The target is the cobalamin biosynthesis protein CbiX from Bacillota.

Target sequence: MKKGLMILAHGSKVDETDQIMTKYLEAVSASVNYDQVEKAYLQMMLPSVEMAFLKFHEMNVRDLTILPFFIFNGNHIRMDIPAKLEEMTQLYPEVKIRLLENIGFDQKMADLIIERVAI

Starting nanobody, numbered sequentially along the chain: QVQLVQSGGGLVQAGGSLRLSCAASVRLPSTMVMGWYRQAPGKQRELVADIYSGGLERYADSGKGRFTISRDNAKNTVYLQMNRLKPEDTAVYYCHAWDTEDEDIQAWGQGTQVTVSS

Predicted starting complex, target first:
């Protein structure tokens, strides 16, 4: 069974957002045990969640893990992303979808901040 | 007023398995999410897993790959299967239900102690 990873971000009107996401996708893809890794955006940028699902489906991915690339647990995490993914479950009933918790607090994130502000 | 009644839990050796159950007192609307949080002594309560009425499962990192949430809508019951338990999983596990359309509508179970000995 092919395994997919979706890294899901909000999107923005600023092209730099996609450049940063592409860098993360490349770094992650090189180091993870998934058959296909895709980025997706909730709004304002492509690929949309729907477009990423279509690509996974066309590549015969049937086990899909989704990581929300969000620090905070706001309405997108609690409501919008789950609602969108339940819609995708109806459209792609053969795909097992597993949503991970967003980034939140992680000591590695705190360590990055400490490094960046070091004098 | 929704009441959540938990069962399962107890003492288990590391590497063992437990299954937690949580039954709702009434049929829950399709907007309600059910799931599990846990709280270890001196720690904040944290998400373990939850499941939406349409079947979407969400997992925290700590139990990813070892825990499985499932739902039996006919019984108004949610289950947490916990495999390959570690001492770090020792906590009080709370069943939780909340409404996606009104987050003030929520309920908590009484808590079930899970203790994993090394």
């Amino acid at each position: 069974m092919k395994k997919g990873l979706m890294i899901l971000a909000h999107g923005s009107k600023v092209d730099e957002t996609d450049q940063i996401m592409t860098k993360y996708l490349e770094a992650v893809s090189a180091s993870v045990n998934y058959d296909q890794v895709e980025k997706a955006y909730l709004q304002m940028m492509l690929p949309s969640v729907e477009m990423a699902f279509l690509k996974f489906h066309e590549m015969n991915v049937r086990d899909l893990t989704i990581l929300p690339f969000f620090i905070f647990n706001g309405n997108h995490i609690r409501m919008d992303i789950p609602a969108k993914l339940e819609e995708m479950t109806q459209l792609y009933p053969e795909v097992k979808i597993r949503l991970l918790e967003n980034i939140g607090f992680d000591q590695k994130m705190a360590d990055l901040i400490i490094e960046r502000v070091a004098i | 007023q929704v009441q959540l009644v938990q069962s399962g839990g107890g003492l288990v050796q590391a590497g063992g398995s437990l299954r937690l159950s949580c039954a709702a007192s009434v049929r829950l609307p399709s907007t309600m999410v059910m799931g599990w949080y846990r709280q270890a002594p001196g720690k904040q309560r944290e998400l373990v897993a939850d499941i939406y009425s349409g079947g979407l499962e969400r997992y925290a990192d700590s139990g990813k790959g070892r825990f499985t949430i499932s739902r039996d809508n006919a019984k108004n019951t949610v289950y947490l299967q916990m495999n390959r338990l570690k001492p770090e999983d020792t906590a009080v596990y709370y069943c939780h239900a909340w409404d996606t359309e009104d987050e003030d509508i929520q309920a908590w179970g009484q808590g079930t102690q899970v203790t994993v000995s090394s």

All structures and binding effects described here were computed, not measured.

Gly55→Asn, in the binder's CDR2, gave a better predicted binder than the starting nanobody. The glycine had only grazed the target's Glu86, whereas the asparagine packed against target Lys96 and formed a backbone-to-backbone hydrogen bond with Ile97. Elsewhere, binder Gly54 lost its backbone hydrogen bond to Glu86, and binder Leu56 came off the target's Pro82. The loop seems to have traded some contact with a target helix for longer pairing with the neighbouring strand. This design became the template.

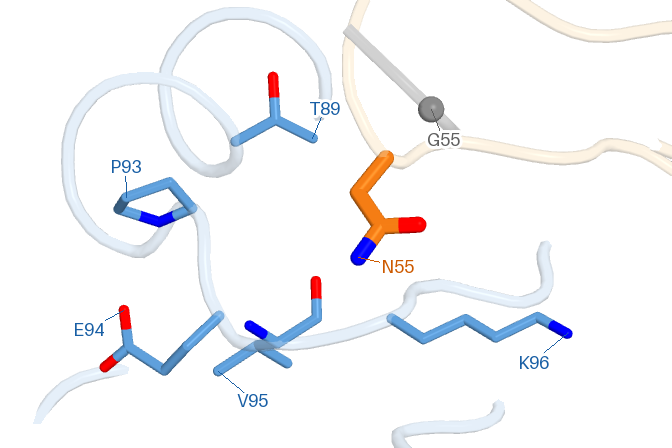
Gly55→Asn near target Glu94, Val95 and Lys96, with the old binder laid onto the new pose, the old residue in gray, the new in orange and the target in blue. Throughout, dashed lines are the polar contacts of just the one model drawn; the text goes by what most predictions agree on, which may be fewer bonds.

With Tyr52→Val, Asn55→Leu and Leu56→Val together in CDR2, predicted affinity was far lower, and no reliable pose emerged. In the template, binder Tyr52 lay against the target's Pro82 and Glu86, and Leu56 against its Leu85 and Ile97. Valines may be too short to reach these surfaces, but the loss of Asn55 could have mattered as much.

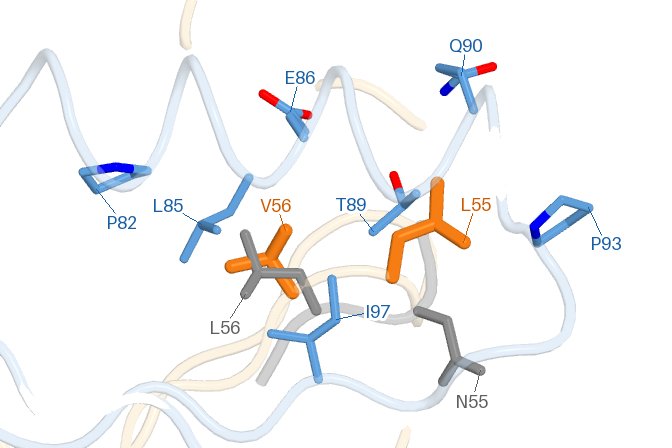
Asn55→Leu and Leu56→Val, laid onto the template's pose, near target Leu85, Glu86 and Ile97.

The combination of Gly54→Gln, Asn55→Val and Tyr59→Asn made a much poorer predicted binder, which could not be placed with confidence. Binder Gly54 had merely brushed target Thr89, but Tyr59 had packed on target Arg98 and paired its backbone with Leu99 and Glu101. With Asn55 also replaced, the design altered both ends of the stretch that ran along the target's strand.

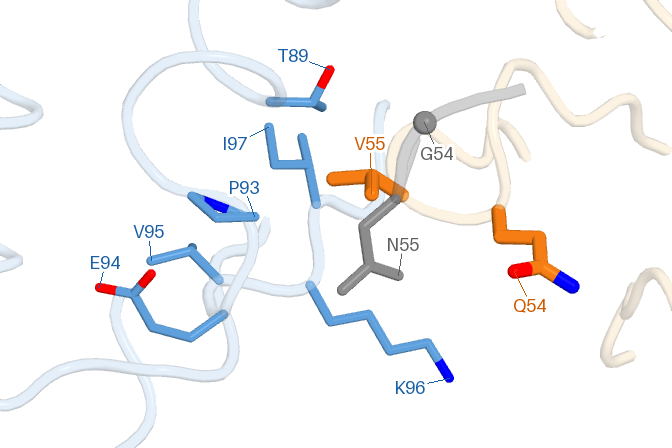
Asn55→Val and Gly54→Gln, laid onto the template's pose, near target Thr89, Lys96 and Ile97.

The predicted effect of Ser30→Thr, Tyr52→Arg and Tyr59→Asn was strongly negative, again without a dependable pose. Ser30, in CDR1, had made only glancing contact with the target's Glu86. The removal of two aromatic rings, one from the target's Pro82 and one from its Arg98, is the likelier cause, though the substitutions were not separated.

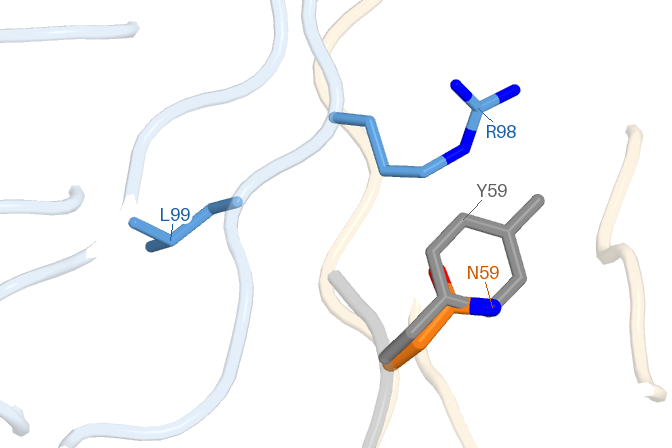
Tyr59→Asn beside target Arg98 and Leu99.

Arg58→Leu, alone in CDR2, lowered predicted affinity. The arginine had packed on target Leu99, and the leucine reached both Leu99 and Leu100. Binder Tyr37, Asp50 and Tyr52 also gained polar contacts with the target's Arg78. However, binder Asn55 lost its hold on target Lys96 and Ile97, and binder Glu57 lost a salt bridge to Lys96. In this setting, the losses at that end of the strand apparently outweighed the gains.

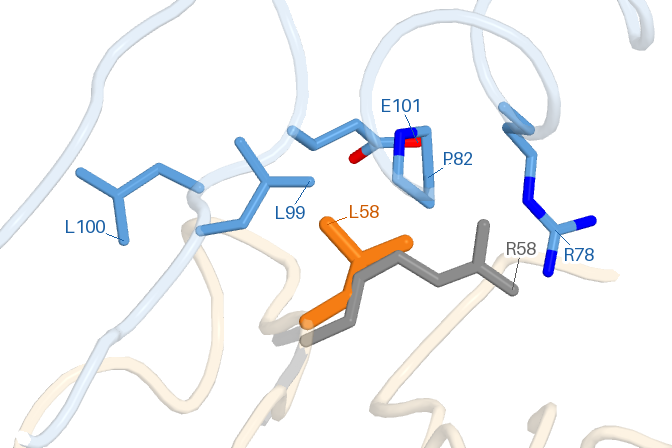
Arg58→Leu among target Arg78, Leu99 and Leu100.

A design carrying Tyr52→Phe, Asn55→Gly and Leu56→Phe was a poorer predicted binder than the template. Binder Phe52 kept the packing on target Pro82 but not on Glu86, and Gly55 made no lasting contact. Phe56 spread beyond the leucine's partners to the target's Pro82, Glu86 and Leu99. Binder Ser53 gained hydrogen bonds to Glu86 and Leu47 packed on target Glu101, while binder Tyr59 and Asp61 lost backbone hydrogen bonds to Glu101. Broader packing did not seem to repay weaker pairing at both ends of the strand.

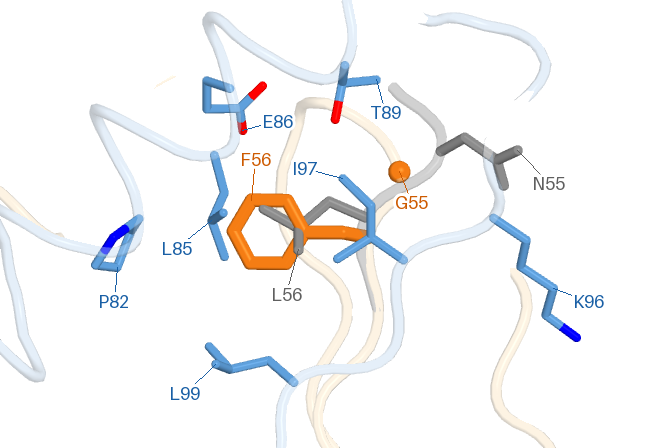
Leu56→Phe and Asn55→Gly near target Pro82, Leu85, Ile97 and Leu99.

Predicted affinity was much lower after the single CDR2 substitution Glu57→Asp, and the pose became uncertain. The glutamate had formed a salt bridge with target Lys96 and backbone hydrogen bonds with Ile97 and Leu99. Aspartate keeps the charge but is one carbon shorter and less suited to strands, so it may have compromised both the reach to the lysine and the backbone pairing.

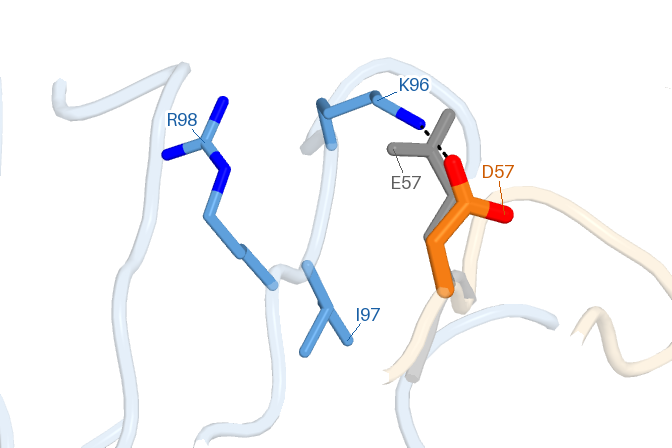
Glu57→Asp beside target Lys96, Ile97 and Arg98.

Thr100→Ile, in CDR3, had a negative predicted effect. Neither residue held a steady contact with the target, and the only gain was a hydrogen bond from binder Ser53 to target Glu86. The contacts do not explain the result.

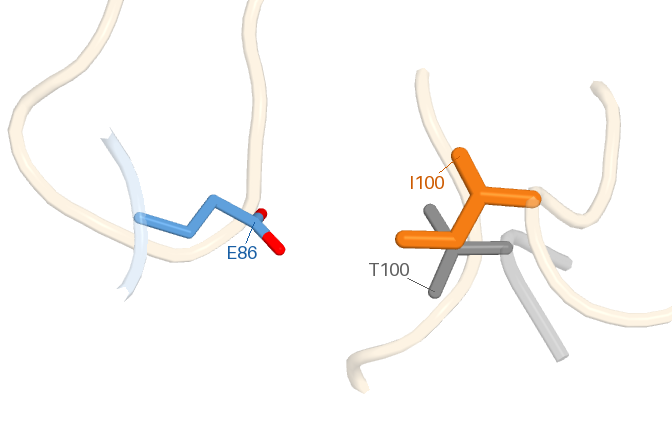
Thr100→Ile with target Glu86.

Arg58→Leu, Tyr59→Trp and the CDR3 substitution Trp98→Tyr together produced a better predicted binder. Binder Leu58 packed on the target's Ile77 as well as Leu99, a hydrophobic pair well matched to an aliphatic side chain. Trp59 kept the tyrosine's packing on target Arg98 and both backbone hydrogen bonds. Binder Tyr98 lightly touched target Arg78, where the tryptophan had made no steady contact. At the target's Glu101, packing by binder Ala60 replaced a backbone hydrogen bond from Asp61. Since Leu58 alone had been unfavorable, the gain presumably needed at least one of its companions. All three were carried forward in the new template.

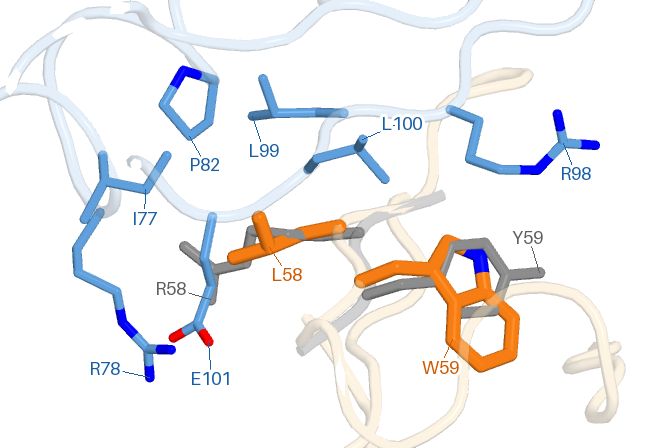
Tyr59→Trp and Arg58→Leu against target Ile77, Arg98 and Leu99.

For Tyr52→Pro, Gly54→Arg and Leu56→Pro, the predicted effect was severely negative, with no credible pose. The design gave up the side chains that had covered the target's Pro82, Glu86, Leu85 and Ile97. Proline also restricts the backbone and lacks an amide hydrogen, so two prolines and a lost glycine may have distorted CDR2.

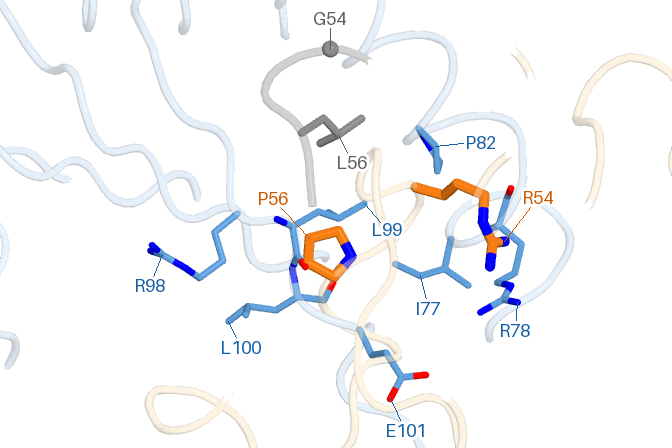
Leu56→Pro and Gly54→Arg, laid onto the template's pose, with target Pro82, Arg98 and Leu99.

Gly54→Asn, Leu56→Val and Leu58→Tyr left predicted affinity far below the template's, and the binder found no well-defined position. Both leucines had rested on hydrophobic target residues, Leu56 on Leu85 and Ile97, and Leu58 on Ile77 and Leu99. Shortening one and enlarging the other could have spoiled that fit, although a role for the replaced glycine cannot be excluded.

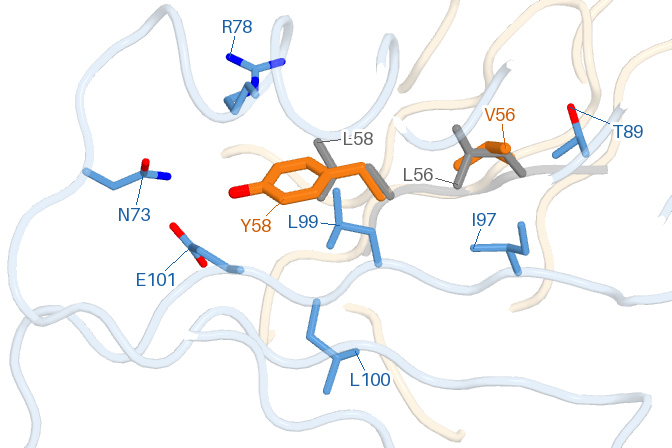
Leu58→Tyr and Leu56→Val near target Arg78, Ile97 and Leu99.

Two reversions, Asn55→Gly and Trp59→Tyr, combined with Glu101→Phe in CDR3, gave a far poorer predicted binder. Binder Tyr59 kept the tryptophan's contacts, and Phe101 packed on target Met79, where the glutamate had had no steady partner. Gly55, however, only grazed target Glu86, giving up the asparagine's contacts with Val95, Lys96 and Ile97. Binder Glu57 lost its bonds to Lys96 and Ile97, and Ala60 left the target's Glu101. Binder Gly54 bonded to Glu86 and Leu56 reached target Leu99, but these gains apparently could not offset the fraying of the strand pairing.

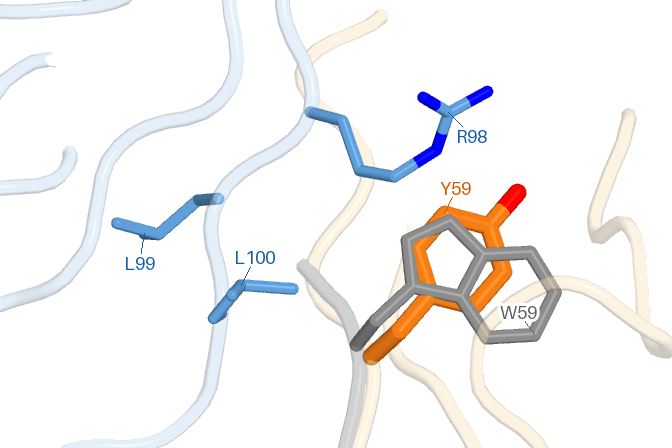
Trp59→Tyr beside target Arg98, Leu99 and Leu100.

Predicted affinity was also far lower with Tyr52→Phe, Leu56→Tyr and Trp59→Phe, which yielded no trustworthy pose. A design with phenylalanines at 52 and 56 had still docked. Suspicion therefore falls on a hydroxyl placed near the target's hydrophobic Leu85 and Ile97, or on the smaller ring over its Arg98, though neither was tested alone.

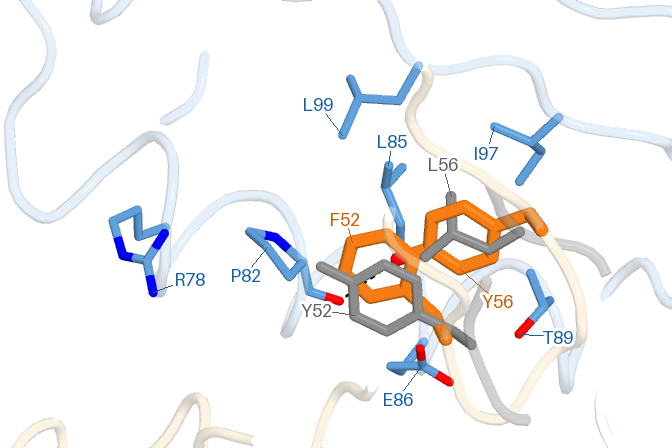
Leu56→Tyr and Tyr52→Phe near target Pro82, Leu85, Glu86 and Ile97.

On its own, Glu57→Gln had a large negative predicted effect. The glutamine kept both backbone hydrogen bonds, to target Ile97 and Leu99, but lost the salt bridge to Lys96. A new contact between binder Glu103 and target Met79 did not compensate. Taken with the aspartate result, this suggests that position 57 needed both the charge and the length of glutamate.

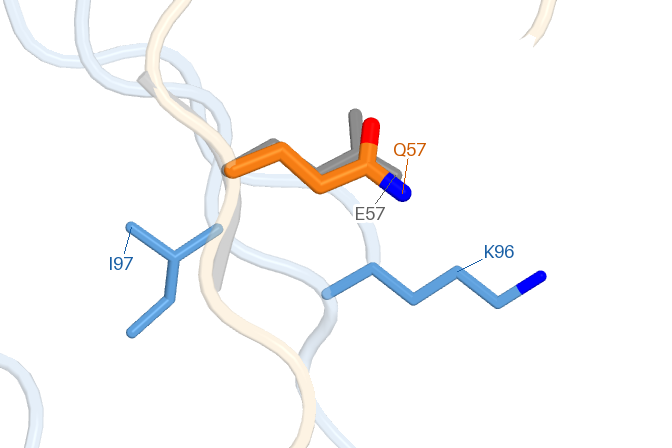
Glu57→Gln beside target Lys96 and Ile97.

Trp59→Asn alone made a much poorer predicted binder, with no convincing pose. Tyrosine and tryptophan had each packed on the target's Arg98 while pairing with its Leu99 and Glu101. A small polar side chain offers arginine little flat surface, and a large ring may help hold the backbone in register. This substitution might also account for the two earlier designs that contained Asn59.

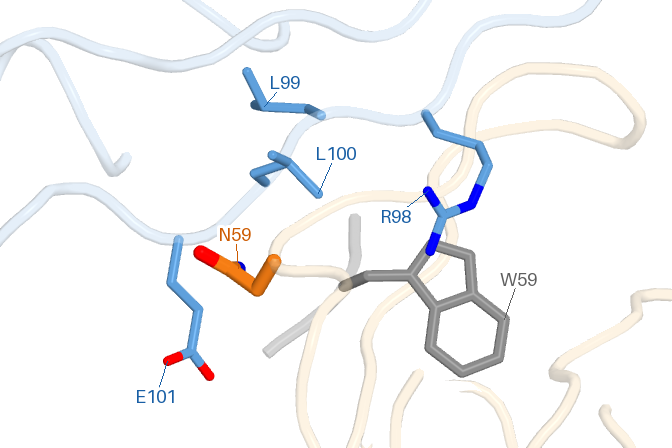
Trp59→Asn near target Arg98, Leu99 and Glu101.

Ser53→Ala, in CDR2, lowered predicted affinity sharply. Both residues made only faint contact with target Glu86, yet binder Asn55 lost all its contacts with the target's Val95, Lys96 and Ile97. The serine hydroxyl may shape the turn that presents Asn55, which would make it important even where it hardly meets the target.

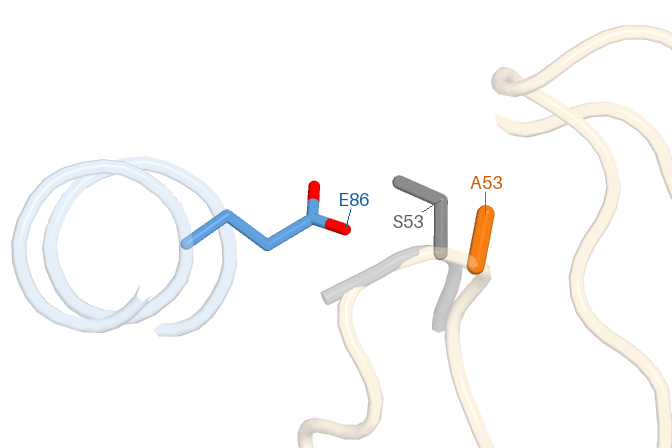
Ser53→Ala beside target Glu86.

Three CDR3 substitutions, Asp99→Asn, Thr100→Ile and Glu103→Ala, had a positive predicted effect. Binder Ile100 packed on the target's Pro82 and Ala83, where the threonine had made no steady contact. Ala103 packed on target Met79, which the glutamate had only skimmed, and Asn99 came into light contact with the same methionine. Binder Ser53 and Gly54 gained backbone hydrogen bonds to target Glu86, and Leu58 reached target Leu100. Ile100 alone had been unfavorable in an earlier template, so removing two negative charges may have let the loop settle on this nonpolar face of the helix. The design became the template.

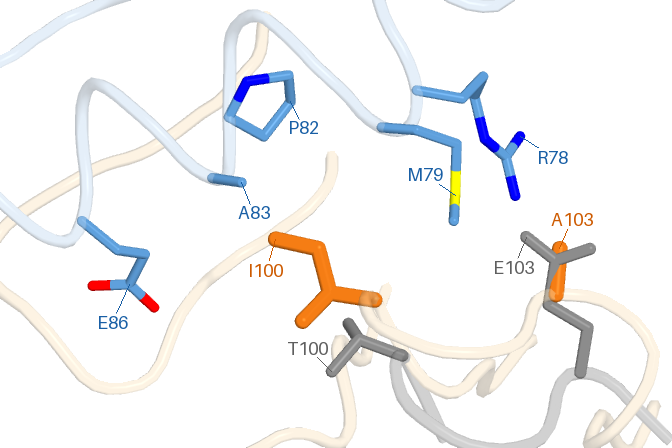
Thr100→Ile and Glu103→Ala against target Met79, Pro82 and Ala83.

Tyr52→Val, Trp59→Phe and Tyr98→Leu gave a far poorer predicted binder that could not be docked reliably. In the template, binder Tyr98 packed on target Arg78 and hydrogen-bonded to its backbone, a bond that a leucine side chain cannot make. The rings over the target's Pro82 and Arg98 were removed or reduced at the same time, so the cause may have been shared.

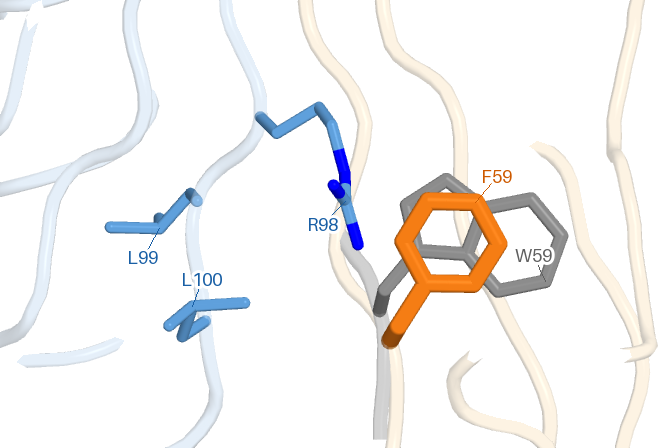
Trp59→Phe beside target Arg98, Leu99 and Leu100.

The best design overall carried Gly55→Asn, Arg58→Leu, Tyr59→Trp, Trp98→Tyr, Asp99→Asn, Thr100→Ile and Glu103→Ala. Its predicted affinity was far higher than the starting nanobody's, and its interface was modelled with moderate confidence.

Final sequence: QVQLVQSGGGLVQAGGSLRLSCAASVRLPSTMVMGWYRQAPGKQRELVADIYSGNLELWADSGKGRFTISRDNAKNTVYLQMNRLKPEDTAVYYCHAYNIEDADIQAWGQGTQVTVSS

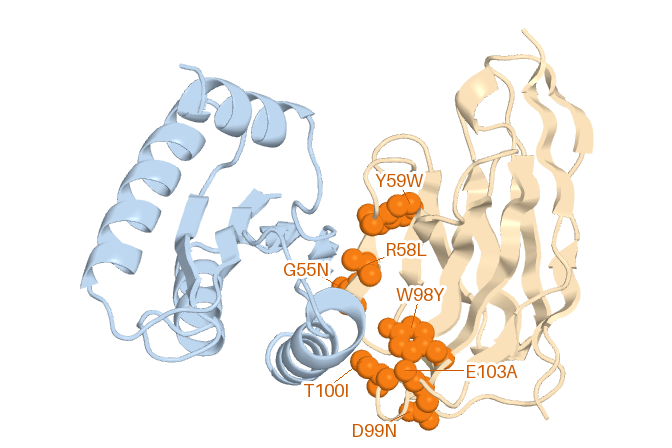
The whole final complex, with the target in pale blue, the binder in pale orange and the side chains that differ from the start as orange spheres.

Against this target, the predictions favor a CDR2 that pairs its backbone with the target from Ile97 to Glu101, through binder positions 55, 57 and 59. They favor asparagine at 55, serine at 53 to support it, and tryptophan or tyrosine at 59 over the target's Arg98. Glutamate is preferred at 57, probably for the target's Lys96, although that salt bridge was not evident in the final model. Leucines at 56 and 58 suit the hydrophobic surface formed by target Ile77, Leu85, Ile97 and Leu99, with Leu58 favored only alongside other substitutions.

On the target's helical side, the predictions favor binder Tyr52 on Pro82 and Glu86, Gly54 beside Glu86, Tyr98 on Arg78, and uncharged CDR3 residues over Met79, Pro82 and Ala83. These preferences rest on combined substitutions and are less certain. The changes to avoid are shortening or neutralizing Glu57, removing the Ser53 hydroxyl, placing a small polar residue at 59, and adding contacts elsewhere at the expense of the strand pairing.